Substitutions in a minibinder against a NYN domain-containing protein

The target was a NYN domain-containing protein from the Patescibacteria group, possibly a single domain of it: MINATNKKMEKNTKPAKFVCYAFIDAANLFYGGEKSLGWSIDYKKLLIYLKEKFKVKKAFYYAGVELNGFPYSIIDSKPIDLYKLLSFHNKKLSTKLSEAKLLISQKHIQRIKFYRKLEKFGYMMRLKPTKIYWENEKPIKKANCDVDMTFDLMRYMEQYSQAVILSGDGDFAVVIKYLMSKGRKIHILARSERTAKEIKQLAAERFMDFNYLRERLKYEK

The starting design was a 65-residue minibinder: MDDEDLSEAEQRRRFVRIIVRIFKEERGKPDFEKLFAAASKASMSRFGISRATFEKDFRKELAKM

Predicted structure:
Amino acid sequence: MINATNKKMEKNTKPAKFVCYAFIDAANLFYGGEKSLGWSIDYKKLLIYLKEKFKVKKAFYYAGVELNGFPYSIIDSKPIDLYKLLSFHNKKLSTKLSEAKLLISQKHIQRIKFYRKLEKFGYMMRLKPTKIYWENEKPIKKANCDVDMTFDLMRYMEQYSQAVILSGDGDFAVVIKYLMSKGRKIHILARSERTAKEIKQLAAERFMDFNYLRERLKYEK
Amino acid sequence: MDDEDLSEAEQRRRFVRIIVRIFKEERGKPDFEKLFAAASKASMSRFGISRATFEKDFRKELAKM
């Protein structure tokens, strides 16, 4: 006769220690937040909010960055050096540029300075070179940062018990469902109108619309 | 040990082992195909390897377990 007490199956492994990571889809925040909300997110206040509300230990920020000739090998797997990248673009300003190229360079410099500020606030930057595709004579810029974010969600899953995902992109649904099946608690912060139905259903009471956070997160000036 | 401290080859092998573990846990479940597709895309993006190479590495690692 088999002793049932010795054959007890493990149902679910709960983390012994609370650890929360935040995963931030910058493109989703920009297009779903600032343009359509009528207010700009203060990313210093956002980090403070994440730490206070969720006790976030690490906050990863996923965004595209323009290299525009700066040497970088994706196979190297090293973070893009923002100081060197900024210096590279500043050197371009001292060359003879058309007005259009000058404006483009200044825009890249401002974006890089913004990323350096986020890094100083304590965000862990996950920057990926943007690629330009030409469709119907218009450039379309893509970085596909959702792929890199999915990779990190999976490879770090033994290091967190909870995650805050700042994205409503339905491409995350399959990884979120898997993580939940492994006992991870998943919170979603996104724009409700720009959030996939499946994401809202998976998150349920753990979904929060950014609109409700205006007074907490609004950038003053 | 943090994954970022490993060589790229070791990071690739470690990721494949994670996916094999998921396969064993999710065998026959409808969501695994989507997870595998996502893992293949992530491997291509992160390591620059083709889907065929990822599948070959997956089968090789699965045969060891």

The site lay mostly on target helices, where Val147, Phe151, Met154, Val174 and Tyr178 offered a largely nonpolar surface, accompanied by charged residues such as Arg126, Arg155, Glu158, Lys177 and Lys182. The binder met it with its first two helices and an acidic loop near its N-terminus. All structures and outcomes here are model predictions, not experimental measurements. Each variant was built from the best design so far and compared with it.

The first variant changed arginine 21 to leucine, and predicted target engagement was reduced relative to the starting design. Arg21, in the binder's first helix, had formed a salt bridge with the target's Glu158, which leucine cannot do. The variant could not be placed reliably on the target, however, so it was unclear whether the missing bridge or the new hydrophobic side chain was responsible.

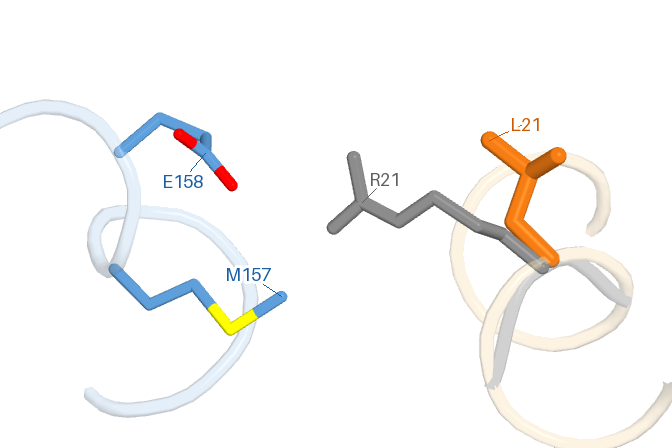
Arginine 21 to leucine, overlaid on the earlier pose near the target's Met157 and Glu158, with the old side chain gray, the new one orange and target residues blue. Each close-up shows one of several predicted models, with close polar atoms joined by dashes; a bond that most other predictions lack is treated as absent in the text.

The next variant combined glutamate 26 to aspartate with alanine 42 to glutamate, and what it did to predicted binding was reduce it. The binder's Glu26, in the first helix, had rested against the target's Tyr178, and its Ala42, in the second, against Phe151. No dependable complex emerged. Aspartate has less reach than glutamate, and a carboxylate is an awkward replacement for a methyl group against an aromatic ring, so either substitution could have been the cause.

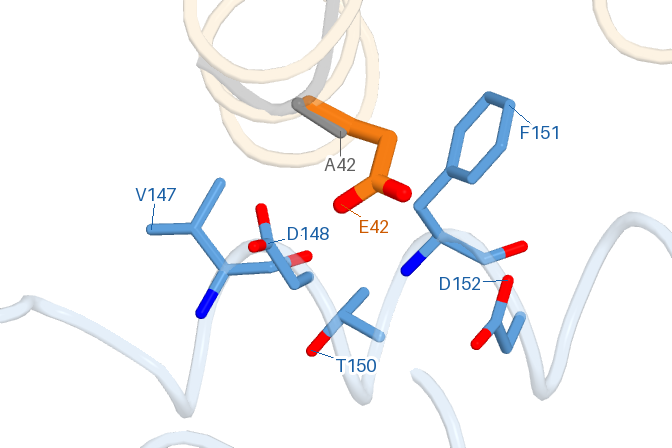
Alanine 42 to glutamate, overlaid on the earlier pose among the target's Val147, Asp148, Thr150, Phe151 and Asp152.

For modelled binding, phenylalanine 15 to glutamine together with leucine 35 to glutamate was harmful. Phe15, in the binder's first helix, had touched the target's Phe151 and Met154, while Leu35, in the second, had covered the target's Val174 and Tyr178. The variant's position on the target was uncertain. Burying polar groups without partners costs them their hydration, which plausibly explains the result, though the two substitutions were not separated.

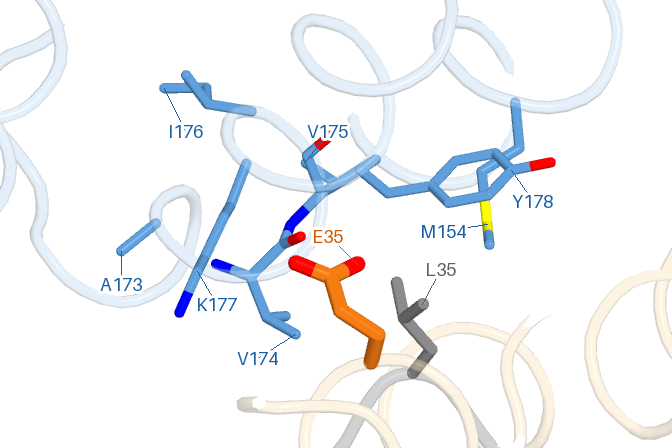
Leucine 35 to glutamate, overlaid on the earlier pose near the target's Met154, Val174, Lys177 and Tyr178.

I'd call the next pair, arginine 46 to asparagine and phenylalanine 47 to tyrosine, a loser for predicted binding. Both original residues sat at the end of the binder's second helix against the target's Phe151, with Arg46 also close to the like charge of the target's Arg155. Asparagine removed that charge but offered less surface, and tyrosine added a hydroxyl to a nonpolar contact. Without a trustworthy pose, I could not tell which mattered.

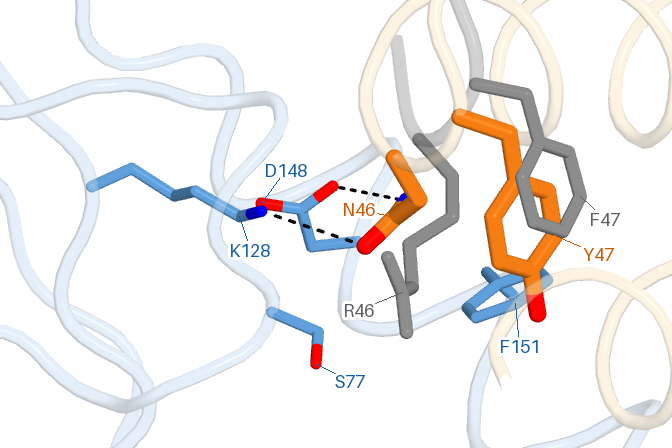
Arginine 46 to asparagine and phenylalanine 47 to tyrosine, with the target's Ser77, Lys128, Asp148 and Phe151.

Changing phenylalanine 47 to proline made predicted binding weaker. The binder's ring had lain against the target's Phe151, and without it the model found no convincing arrangement of the two proteins. Proline both removes the aromatic surface and lacks the backbone NH that a helix uses for hydrogen bonding, so the damage may have been to the contact, the helix or both. The starting design remained the best so far.

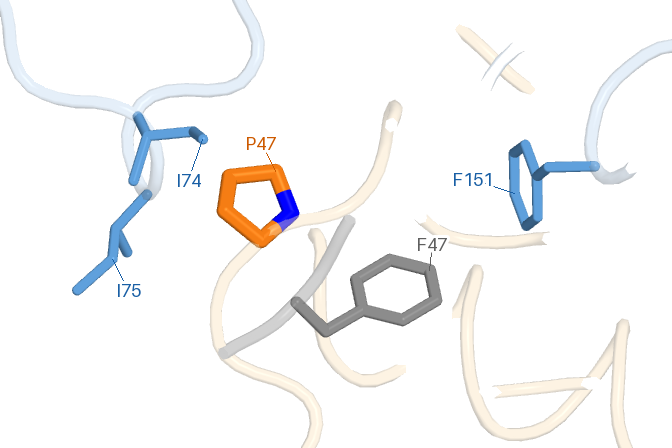
Phenylalanine 47 to proline, overlaid on the earlier pose beside the target's Ile74, Ile75 and Phe151.

Glutamate 4 to tyrosine, made together with glycine 48 to asparagine, greatly strengthened predicted binding. In the binder's N-terminal loop, Glu4 had formed salt bridges with the target's Arg126 and Arg155 and a hydrogen bond with Tyr156, whereas tyrosine made no lasting contact. In the loop after the second helix, Gly48 had held no consistent contact, but asparagine reached the target's Ile74.

Elsewhere, the binder's Asp31, Ala39 and Ala42 gained contact with the target's Val174, Met154 and Thr150, respectively. Hydrogen bonds from the binder's Glu25 to the target's Tyr178 and from its Ser45 to the target's Asp148 disappeared. This suggested a small reseating of the helices, although this variant alone could not assign the credit. Both substitutions were carried forward.

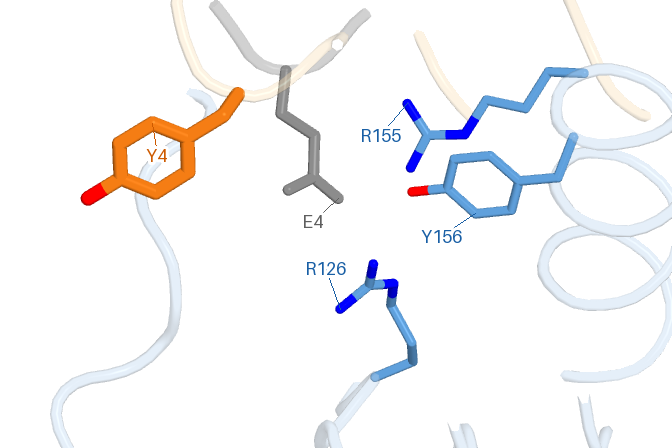
Glutamate 4 to tyrosine, with the target's Arg126, Arg155 and Tyr156.

With lysine 41 to tyrosine, predicted engagement was comparable to the best design so far. Both side chains lay against the target's Val147 from the binder's second helix, so the ring apparently did the same job as lysine's hydrocarbon stem. The binder's Ala42 lost touch with the target's Thr150, and its Ser45 with Val147, at no evident net cost. Lysine stayed.

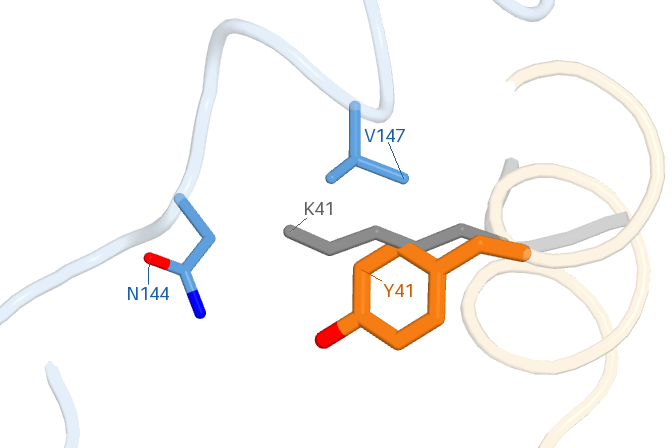
Lysine 41 to tyrosine, with the target's Asn144 and Val147.

Serine 45 to lysine did essentially nothing to computed binding. The binder's Ser45, a turn further along that helix, had hydrogen-bonded to the target's Lys128 and touched Val147. Lysine kept only the Val147 contact, and the binder's Ala42 again slipped off the target's Thr150. I inferred that the hydrogen bond contributed little, perhaps because water could replace it. Serine was retained.

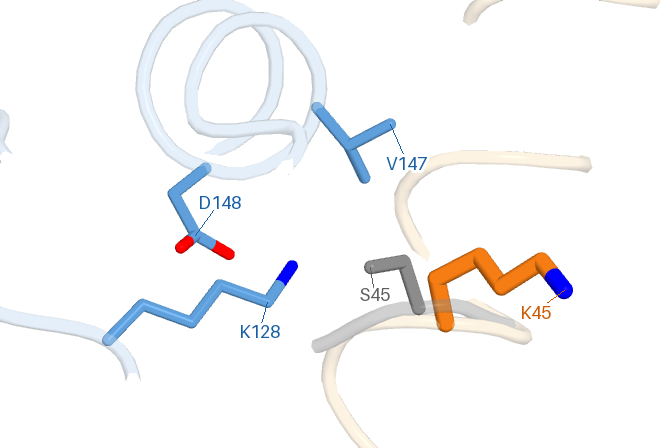
Serine 45 to lysine, with the target's Lys128, Val147 and Asp148.

Pairing glutamate 25 to aspartate with asparagine 48 to phenylalanine was harmful to predicted binding. Asp25, in the binder's first helix, preserved the salt bridge to the target's Lys182. Phe48 leaned on the target's Ile75 where asparagine had met Ile74, and the binder's Ala42 lost the target's Thr150. These modest shifts did not explain the decline, and neither substitution could be blamed alone.

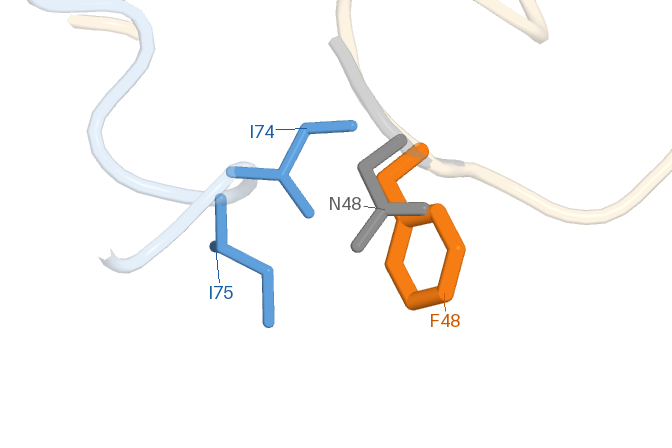
Asparagine 48 to phenylalanine, with the target's Ile74 and Ile75.

I'd call alanine 39 to phenylalanine a heavy loser for modelled binding. Ala39, in the binder's second helix, had touched the target's Met154, and phenylalanine extended that contact to Thr150 and Val175. Touching more of the target did not mean fitting it better. My reading is that the space suited a methyl group, and that a rigid ring crowded it and strained the surrounding fit.

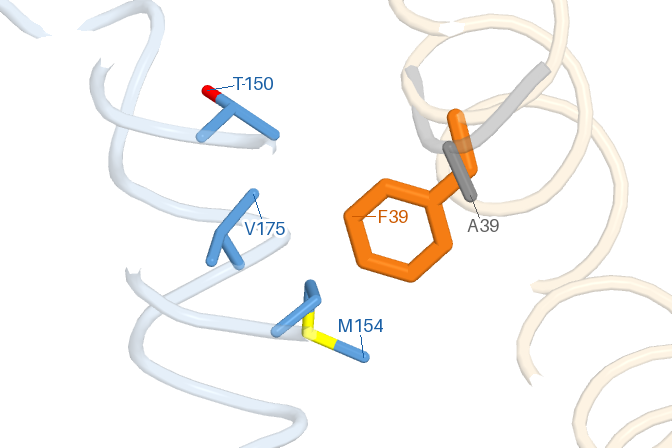
Alanine 39 to phenylalanine, with the target's Thr150, Met154 and Val175.

Asparagine 48 to valine made predicted binding much weaker. The binder's Asn48 had rested on the target's Ile74, so a hydrophobic replacement might have seemed suitable, yet no reliable complex was obtained. Backbone shape is one possible reason. Glycine and asparagine readily adopt the turn conformations often found just after a helix, while beta-branched valine resists them.

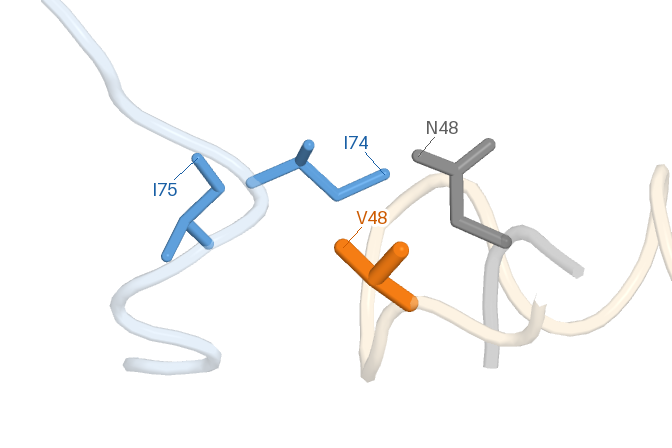
Asparagine 48 to valine, with the target's Ile74 and Ile75.

Glutamate 8 to tryptophan left predicted binding about unchanged. Glu8, early in the binder's first helix, had only grazed the target's Ile75 and Ser77. Tryptophan settled against Ile75, with a backbone hydrogen bond to Ser77, while the binder's Asp31 lost contact with the target's Val174. The added surface either mattered little or was offset elsewhere, and it was not carried forward.

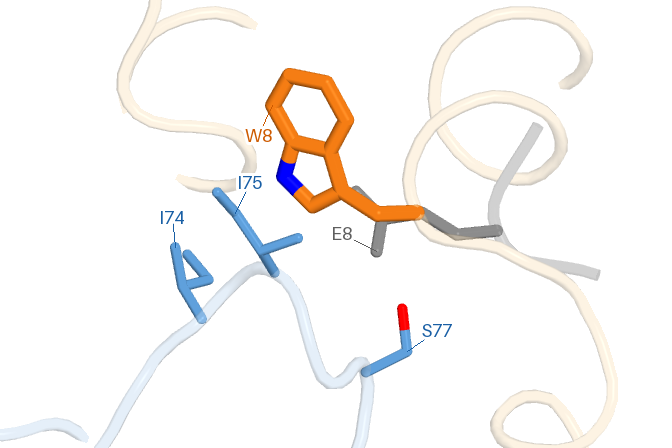
Glutamate 8 to tryptophan, with the target's Ile74, Ile75 and Ser77.

For arginine 46 to tyrosine, computed engagement was on a par with the best design so far. Tyrosine kept the binder's contact with the target's Phe151 and replaced the like-charge approach to the target's Arg155 with a hydrogen bond, while the binder's Ala42 lost the target's Thr150. Tidier local chemistry brought no net gain, suggesting that the charge clash had been mild. Arginine stayed.

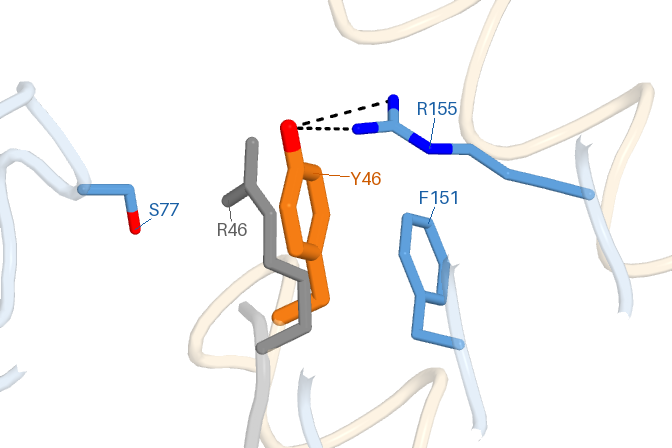
Arginine 46 to tyrosine, with the target's Ser77, Phe151 and Arg155.

What lysine 41 to leucine did to predicted binding was next to nothing. Leucine met the target's Val147 just as lysine and tyrosine had. With charged, aromatic and aliphatic side chains performing alike, this binder position seemed to need only some hydrocarbon surface, and lysine was kept.

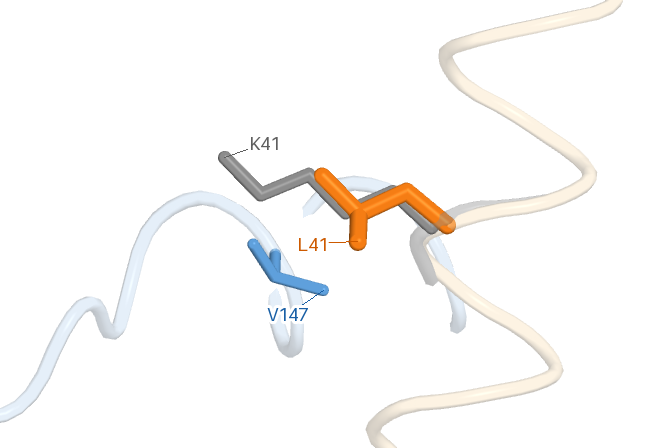
Lysine 41 to leucine, with the target's Val147.

For predicted binding, tyrosine 4 to glutamate was beneficial. Where the binder's Tyr4 had found no stable partner, the restored glutamate formed a salt bridge with the target's Arg126 and both hydrogen-bonded to and lay against Tyr156. An acidic side chain evidently suited this basic patch. This became the best design so far, and it also resolved the earlier double substitution: only Asn48 now differed from the start, so the large gain belonged to it.

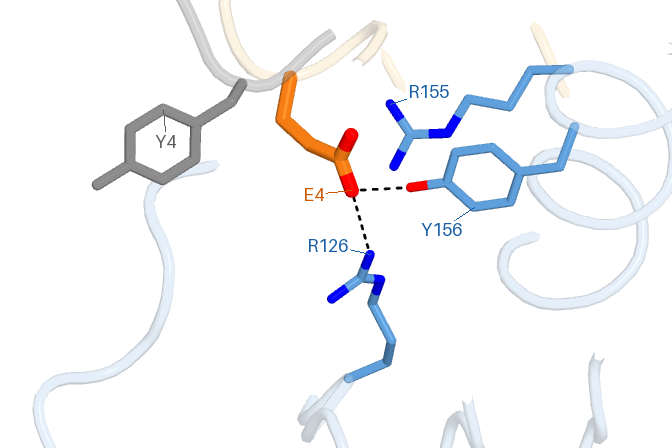
Tyrosine 4 to glutamate, with the target's Arg126, Arg155 and Tyr156.

I'd call asparagine 48 to tyrosine a major loser for expected binding. In this background the binder's Asn48 only brushed the target's Ile75, yet replacing it left the complex without a credible pose. So slight a contact could not explain so large an effect. A role in shaping the loop would fit the poor showing of valine, tyrosine and the phenylalanine-containing variant, though the contacts did not reveal why asparagine so far surpassed glycine.

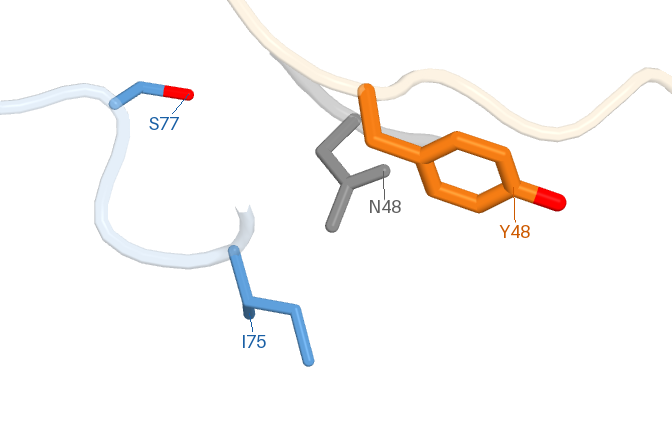
Asparagine 48 to tyrosine, overlaid on the earlier pose near the target's Ile75 and Ser77.

Arginine 21 to glutamate made predicted binding no different to speak of. The salt bridge to the target's Glu158 vanished, and the new glutamate had no regular partner. The binder's Ile22 gained contact with the target's Met154, while its Glu26 lost a salt bridge to the target's Lys182. The Glu158 bridge was thus dispensable here, so leucine's earlier setback may have reflected its hydrophobicity or the different background. Arginine was retained.

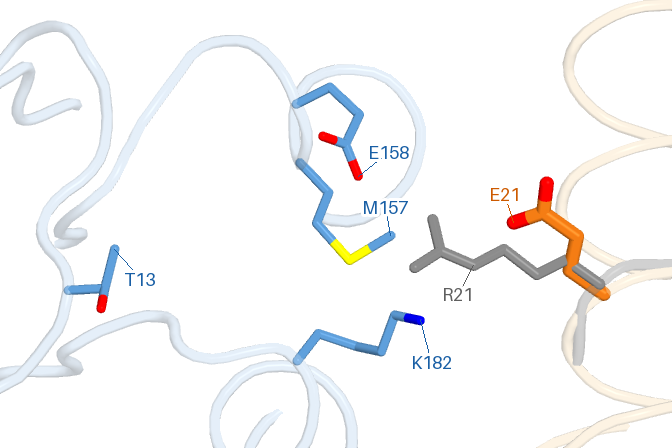
Arginine 21 to glutamate, with the target's Thr13, Met157, Glu158 and Lys182.

The best design overall differed from the start only by glycine 48 to asparagine, and was predicted to bind far better, with a confidently modelled interface: MDDEDLSEAEQRRRFVRIIVRIFKEERGKPDFEKLFAAASKASMSRFNISRATFEKDFRKELAKM

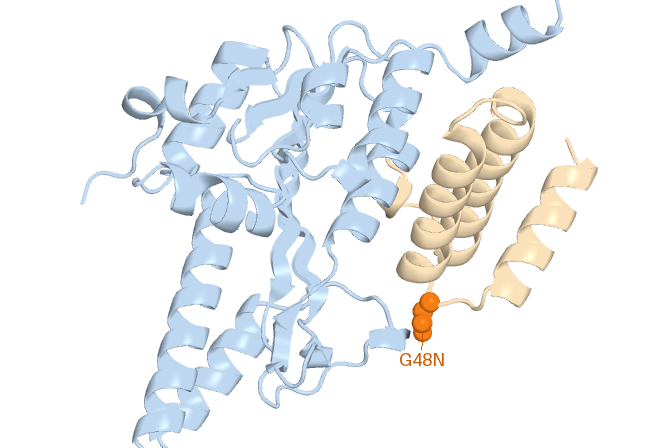
The whole final complex, with the target pale blue, the binder pale orange and the side chain that differs from the start shown as orange spheres.

The predictions favored a binder that covers the target's Phe151 and Met154 with phenylalanines at 15 and 47, and the target's Val174 and Tyr178 region with Leu35 and Ile22. Small alanines at binder positions 39 and 42 fitted close against the target's Thr150 to Met154 helix. Much of that support came from contacts or paired substitutions, with direct tests only at 39 and 47. The clearest preferences were asparagine at binder position 48 and glutamate at 4, facing the target's Arg126 and Tyr156. Other acidic binder residues, at 2, 3, 25, 26 and 31, paired with the target's basic side chains.

Binder positions 8, 41, 45 and 46 tolerated the single substitutions tried without improving, and 21 accepted glutamate. The predictions argued against bulk at 39, proline at 47, valine or an aromatic ring at 48 and, less certainly, leucine at 21 or polar replacements in the hydrophobic center of the interface.